User: The target is the staphylococcal accessory regulator SarR: MEKFAVKDMKELMVISYTSKYLQSTIKREYNLTYEELFILTFIHGSRRPSYNVKDIIRASEFKPYYITKALQKLKELGFLSKKRNEQDERTVIVEVSKPQYRKMDALFEKIEKLF

The starting minibinder is: QSAAAAFLVAFVIRPASGRNTPAKRERLRRLFPPSLLRRLAERALAFVDEQGADEPDPEDRRYFERKRRFLEELLAEIDREEQ

How does it sit?

Reply: It has no reliable placement on SarR. All structures and outcomes here are model predictions, not experimental findings.

User: What does Leu8→Phe + Glu55→Asp do to the binder?

Reply: Neither Leu8 in helix 1 nor loop residue Glu55 has assignable contacts. Predicted affinity falls, with no dependable pose to explain why.

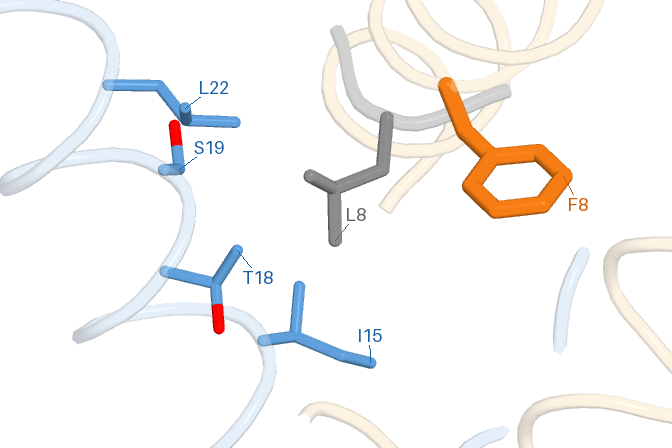
Leu8→Phe (old side chain gray, new orange) with target Ile15, Thr18, Ser19 and Leu22 (blue). In every panel, a dashed line is a polar contact in that particular model; the text counts only contacts that most of the models share.

User: And Arg43→Ser + Gln51→Asn, in helix 3?

Reply: Their original contacts are also unknown. The pair is predicted to improve binding and gives the new working design. A pose emerges, with Ser43 grazing target Phe4 and Asn51 grazing target Arg48, contacts too light to explain the gain.

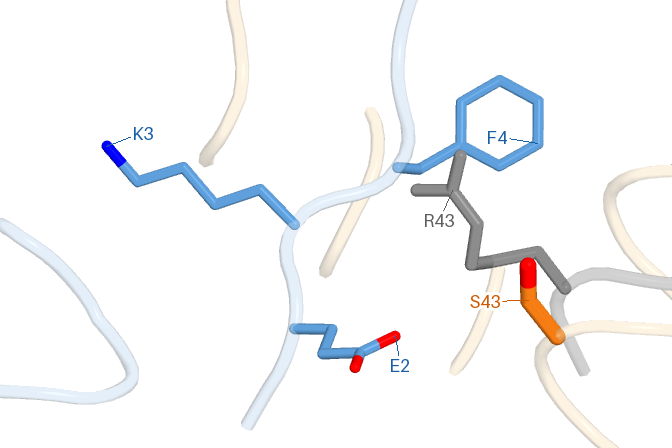
Arg43→Ser with target Glu2, Lys3 and Phe4.

User: What about Ala5→Phe + Phe64→Ser?

Reply: Ala5 in helix 1 rests against target Phe4 and Ile15, and Phe64 in helix 4 against target Arg47. This is a far poorer predicted binder, with no settled placement. Crowding at 5 or lost packing at 64 could be responsible.

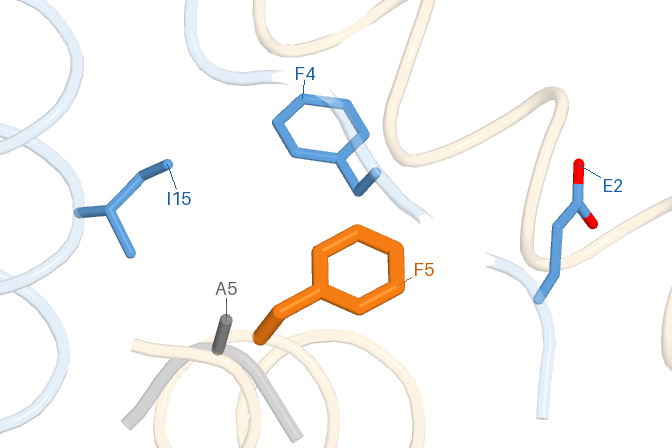
Ala5→Phe with target Glu2, Phe4 and Ile15.

User: Ala5→Met + Ala16→Lys?

Reply: Ala5 sits as before, while Ala16 in helix 1 skims target Glu112. Predicted affinity falls sharply and the pose becomes uncertain. Both bulky replacements suggest limited room at 5, though neither comes alone.

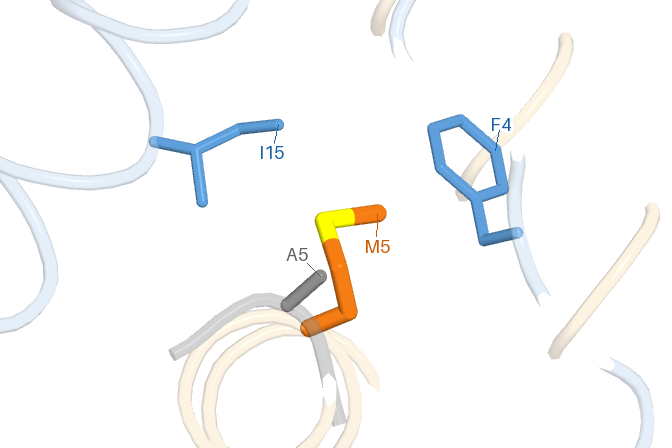
Ala5→Met with target Phe4 and Ile15.

User: How does Arg14→Met + Arg39→Pro fare?

Reply: Arg14 in helix 1 touches target Phe108 and pairs with target Glu112. Arg39 in helix 3 meets the target through Phe4 packing, a Glu11 salt bridge and a hydrogen bond to the Ala5 backbone. The design is far inferior by the score and cannot be placed reliably. Proline cannot supply those polar bonds and probably distorts the helix.

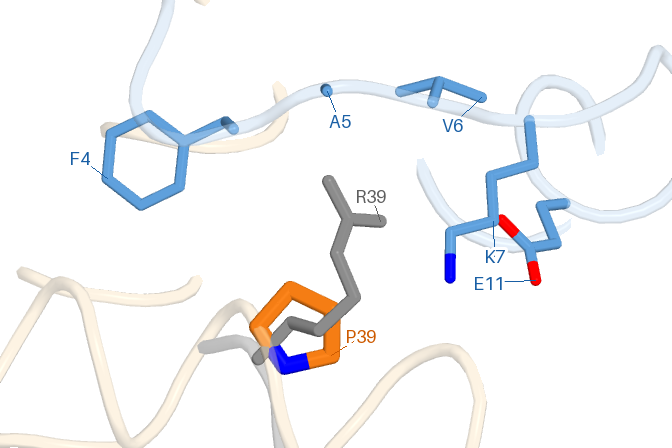
Arg39→Pro with target Phe4, Ala5 and Glu11.

User: Lys24→Ile + Pro33→Ile?

Reply: Lys24 in helix 2 brushes target Glu112, and loop residue Pro33 lies against target Val14. The pair is predicted to weaken binding greatly, leaving no clear pose. Proline's rigidity may shape the loop, or lysine's charge may matter.

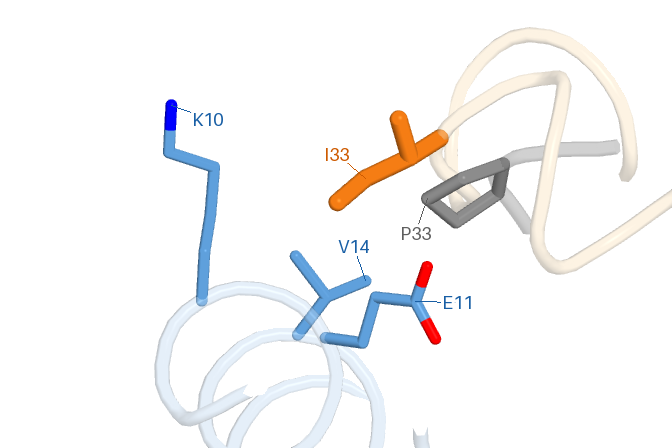
Pro33→Ile with target Lys10, Glu11 and Val14.

User: And Leu36→Ile + Arg39→Met?

Reply: Leu36 in helix 3 contacts target Phe4, Glu11, Val14 and Ile15, beside binder Arg39 and its polar bonds. Predicted affinity falls steeply, and the placement is lost. Methionine suits helices, so Arg39's charged group may itself be needed, although Ile36 could share the blame.

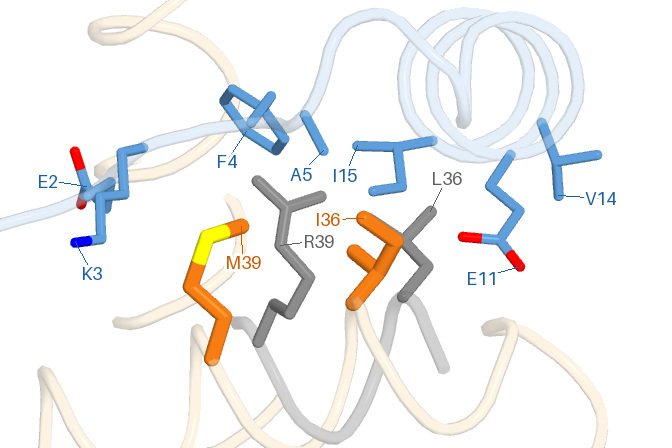
Leu36→Ile + Arg39→Met with target Phe4, Glu11, Val14 and Ile15.

User: Arg14→Met + Pro15→Tyr?

Reply: Arg14 contacts target Phe108 and Glu112, while neighboring Pro15 only skims the latter. This is a far better predicted binder and becomes the working design. Met14 lies against target Thr41 and Phe108, and Tyr15 against target Glu112. Binder Tyr63 gains a hydrogen bond to target His44, and binder Leu31 takes over from Arg27 against target Phe115. Nonpolar packing and removing a helical proline may both help. Met14's presence here points to Pro39 as the earlier culprit.

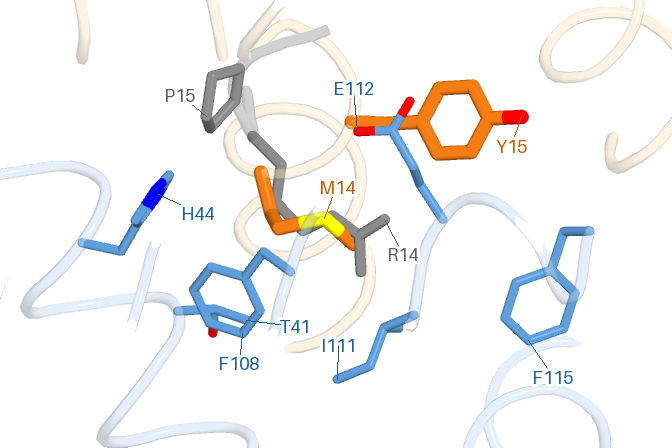
Arg14→Met + Pro15→Tyr with target Thr41, Phe108 and Glu112.

User: What about Phe7→Gln + Val9→Met, in helix 1?

Reply: Phe7 nestles among target Ser19, Leu22, Tyr34 and Leu37, and Val9 touches target Met1. The substitutions are predicted to impair binding. Met9 keeps its partner, while Gln7 hydrogen-bonds to target Ser19 but loses both leucines, probably a poor trade in a largely hydrophobic site.

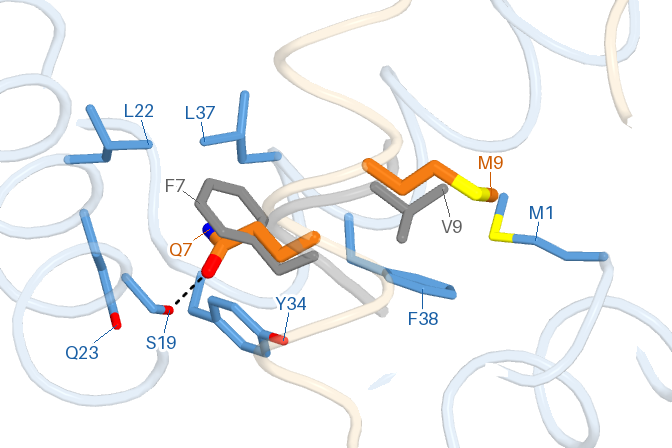
Phe7→Gln + Val9→Met with target Met1, Ser19, Leu22, Tyr34 and Leu37.

User: Lys24→His + Phe47→Lys?

Reply: Lys24 now forms a salt bridge with target Glu112, and Phe47 in helix 3 covers target Met1, Phe42, Gly45 and Ser46. Predicted affinity is about unchanged, so the working design stays. His24 hydrogen-bonds to target Glu112, while Lys47 merely grazes target Met1. Either Phe47's packing is dispensable or His24 compensates.

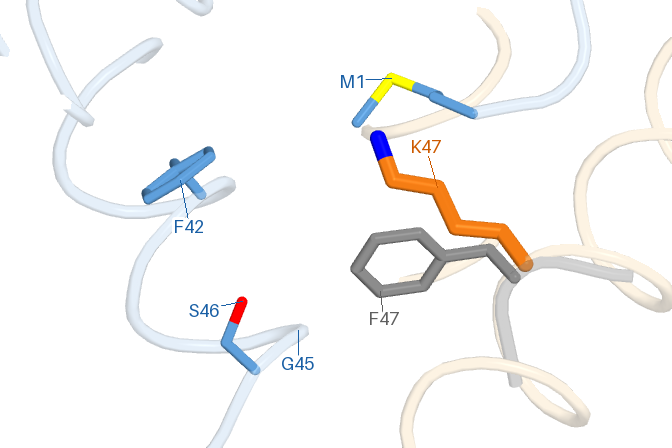
Phe47→Lys with target Met1, Phe42, Gly45 and Ser46.

User: And Phe11→Ile + Leu36→Phe?

Reply: Phe11 in helix 1 spans target Leu22 and Phe115, and Leu36 meets target Glu11, Val14 and Ile15. By the score, this design is far inferior. Ile11 loses target Phe115, while Phe36 adds target Phe4. The missing aromatic contact or excess bulk at 36 may outweigh that addition.

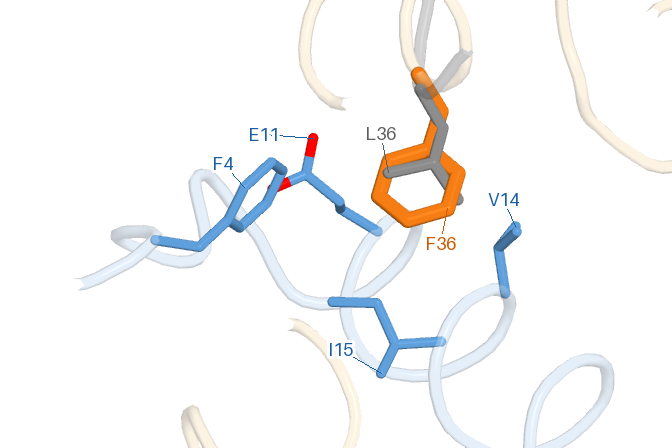
Leu36→Phe with target Phe4, Glu11, Val14 and Ile15.

User: Ser43→His + Glu50→Arg, in helix 3?

Reply: Ser43 hardly reaches target Phe4, and Glu50 has no consistent partner. Predicted affinity rises, and both substitutions join the working design. His43 rests against target Phe4, while Arg50 brushes target Met1. Ring packing is a plausible cause, though the charge reversal may contribute.

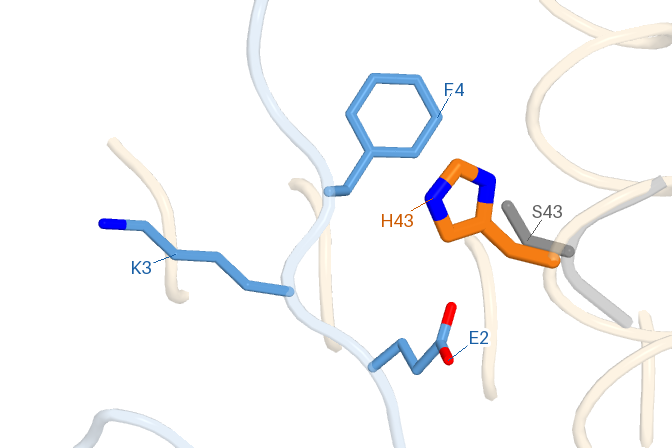
Ser43→His with target Glu2, Lys3 and Phe4.

User: How about Phe7→Leu + Arg39→Leu?

Reply: Phe7 occupies its hydrophobic site, and Arg39 holds target Phe4, Ala5 and Glu11. The pair is predicted to impair binding severely, and no trustworthy pose remains. This again fits a need for arginine's polar bonds, though leucine may also underfill the site at 7.

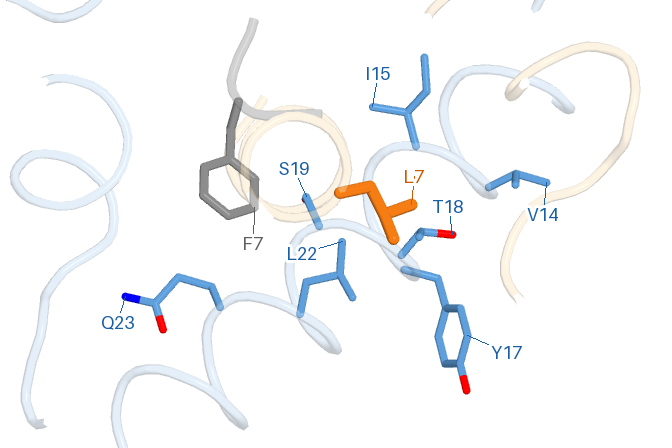
Phe7→Leu, overlaid on the earlier pose, with target Thr18, Ser19 and Leu22.

User: His43→Val + Phe47→Met?

Reply: His43 leans on target Phe4, and Phe47 on the patch around target Phe42. The result is a poorer predicted binder. Both new side chains contact target Glu2 instead. Since losing Phe47 is tolerated alongside His24, the ring at 43 may matter more.

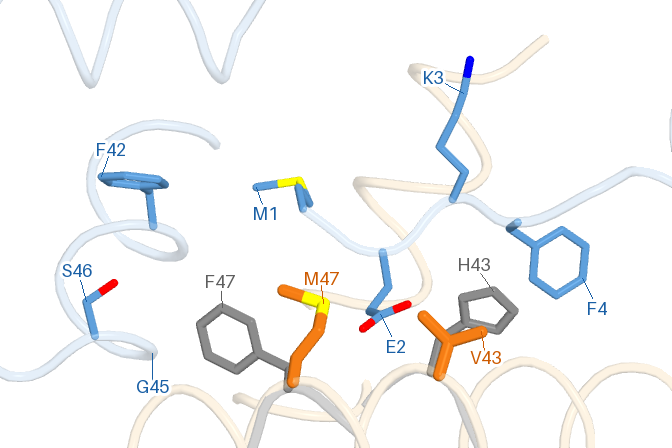
His43→Val + Phe47→Met with target Glu2, Phe4 and Phe42.

User: And Lys24→Thr + Leu40→Glu?

Reply: Lys24 pairs with target Glu112, and Leu40 in helix 3 presses against target Phe4. Predicted affinity falls a long way, with no dependable pose. Likely costs are the missing salt bridge and a charge beside a hydrophobic ring.

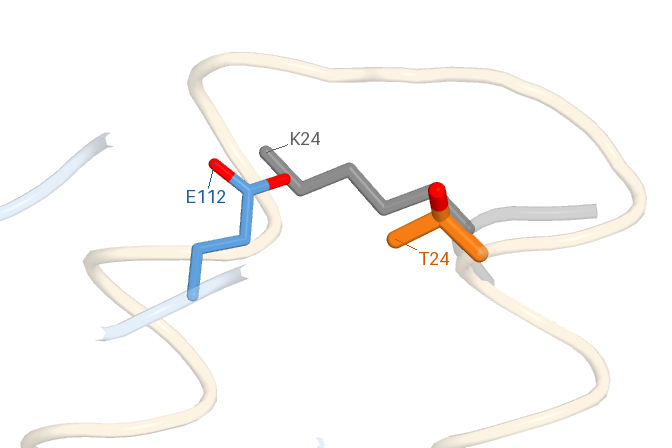
Lys24→Thr, overlaid on the earlier pose, with target Glu112.

User: Met14→Phe + Lys24→Arg?

Reply: Met14 touches target Phe108, and Lys24 has its salt bridge. The design is inferior by the score. Arg24 keeps the bridge and Phe14 adds target Ile111 and Glu112, but binder Tyr15 trades that glutamate for a hydrogen bond to target Phe115's backbone. The larger ring may displace its neighbor.

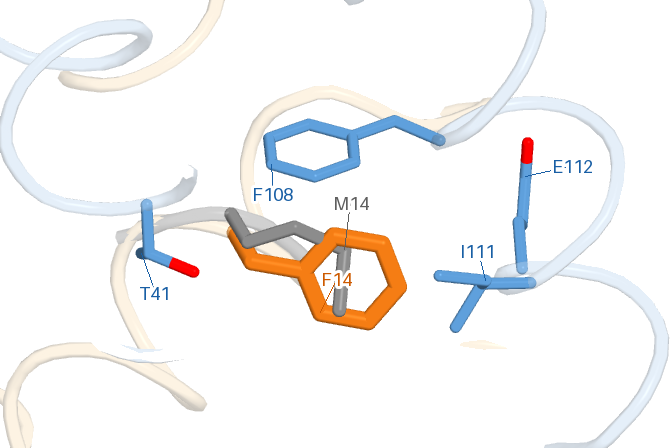
Met14→Phe with target Phe108, Ile111 and Glu112.

User: What about Leu40→Arg + Phe64→Arg?

Reply: Leu40 contacts target Phe4, and Phe64 target Arg47. The substitutions are predicted to weaken binding greatly, leaving the placement unresolved. Charge at 40 may again be unwelcome, and Arg64 may repel target Arg47.

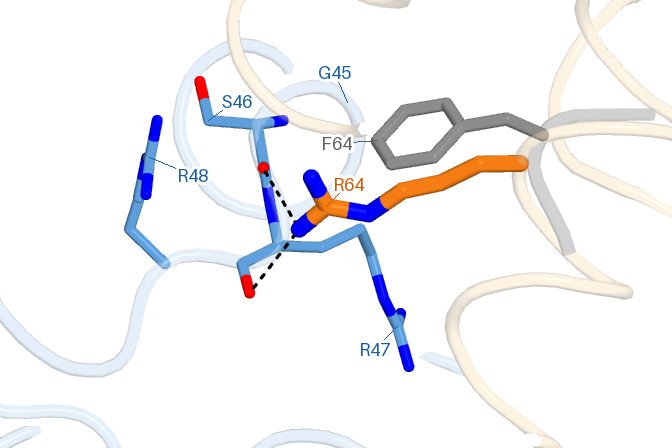
Phe64→Arg with target Ser46, Arg47 and Arg48.

User: Which design is best overall?

Reply: The working design, carrying Arg14→Met + Pro15→Tyr + Arg43→His + Glu50→Arg + Gln51→Asn, is a far better predicted binder than the start and has a confidently modelled interface.

Its sequence is: QSAAAAFLVAFVIMYASGRNTPAKRERLRRLFPPSLLRRLAEHALAFVDRNGADEPDPEDRRYFERKRRFLEELLAEIDREEQ

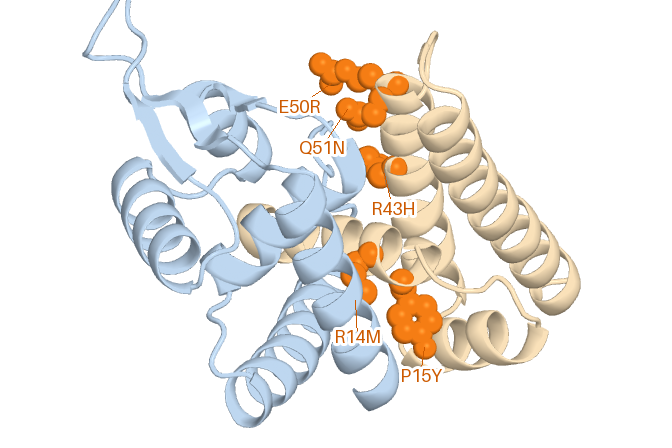
The final complex, with SarR pale blue, the binder pale orange and substituted side chains as orange spheres.

User: What does SarR want from a binder?

Reply: The predictions favor a hydrophobic face on helix 1: small Ala5 by target Phe4 and Ile15, aromatic Phe7 and Phe11 around target Leu22, flexible Met14 on target Phe108, and Tyr15 on target Glu112. On helix 3, they favor Leu36 against target Val14 and Ile15, Leu40 and His43 around target Phe4, and Arg39 paired with target Glu11. Elsewhere, they favor Pro33 in the loop, a polar partner for target Glu112 at 24, and Tyr63 and Phe64 by target His44 and Arg47.

They disfavor bulk at 5, a polar residue at 7, charge at 40 and losing Arg39. Because the substitutions come in pairs, each single-position preference remains an inference.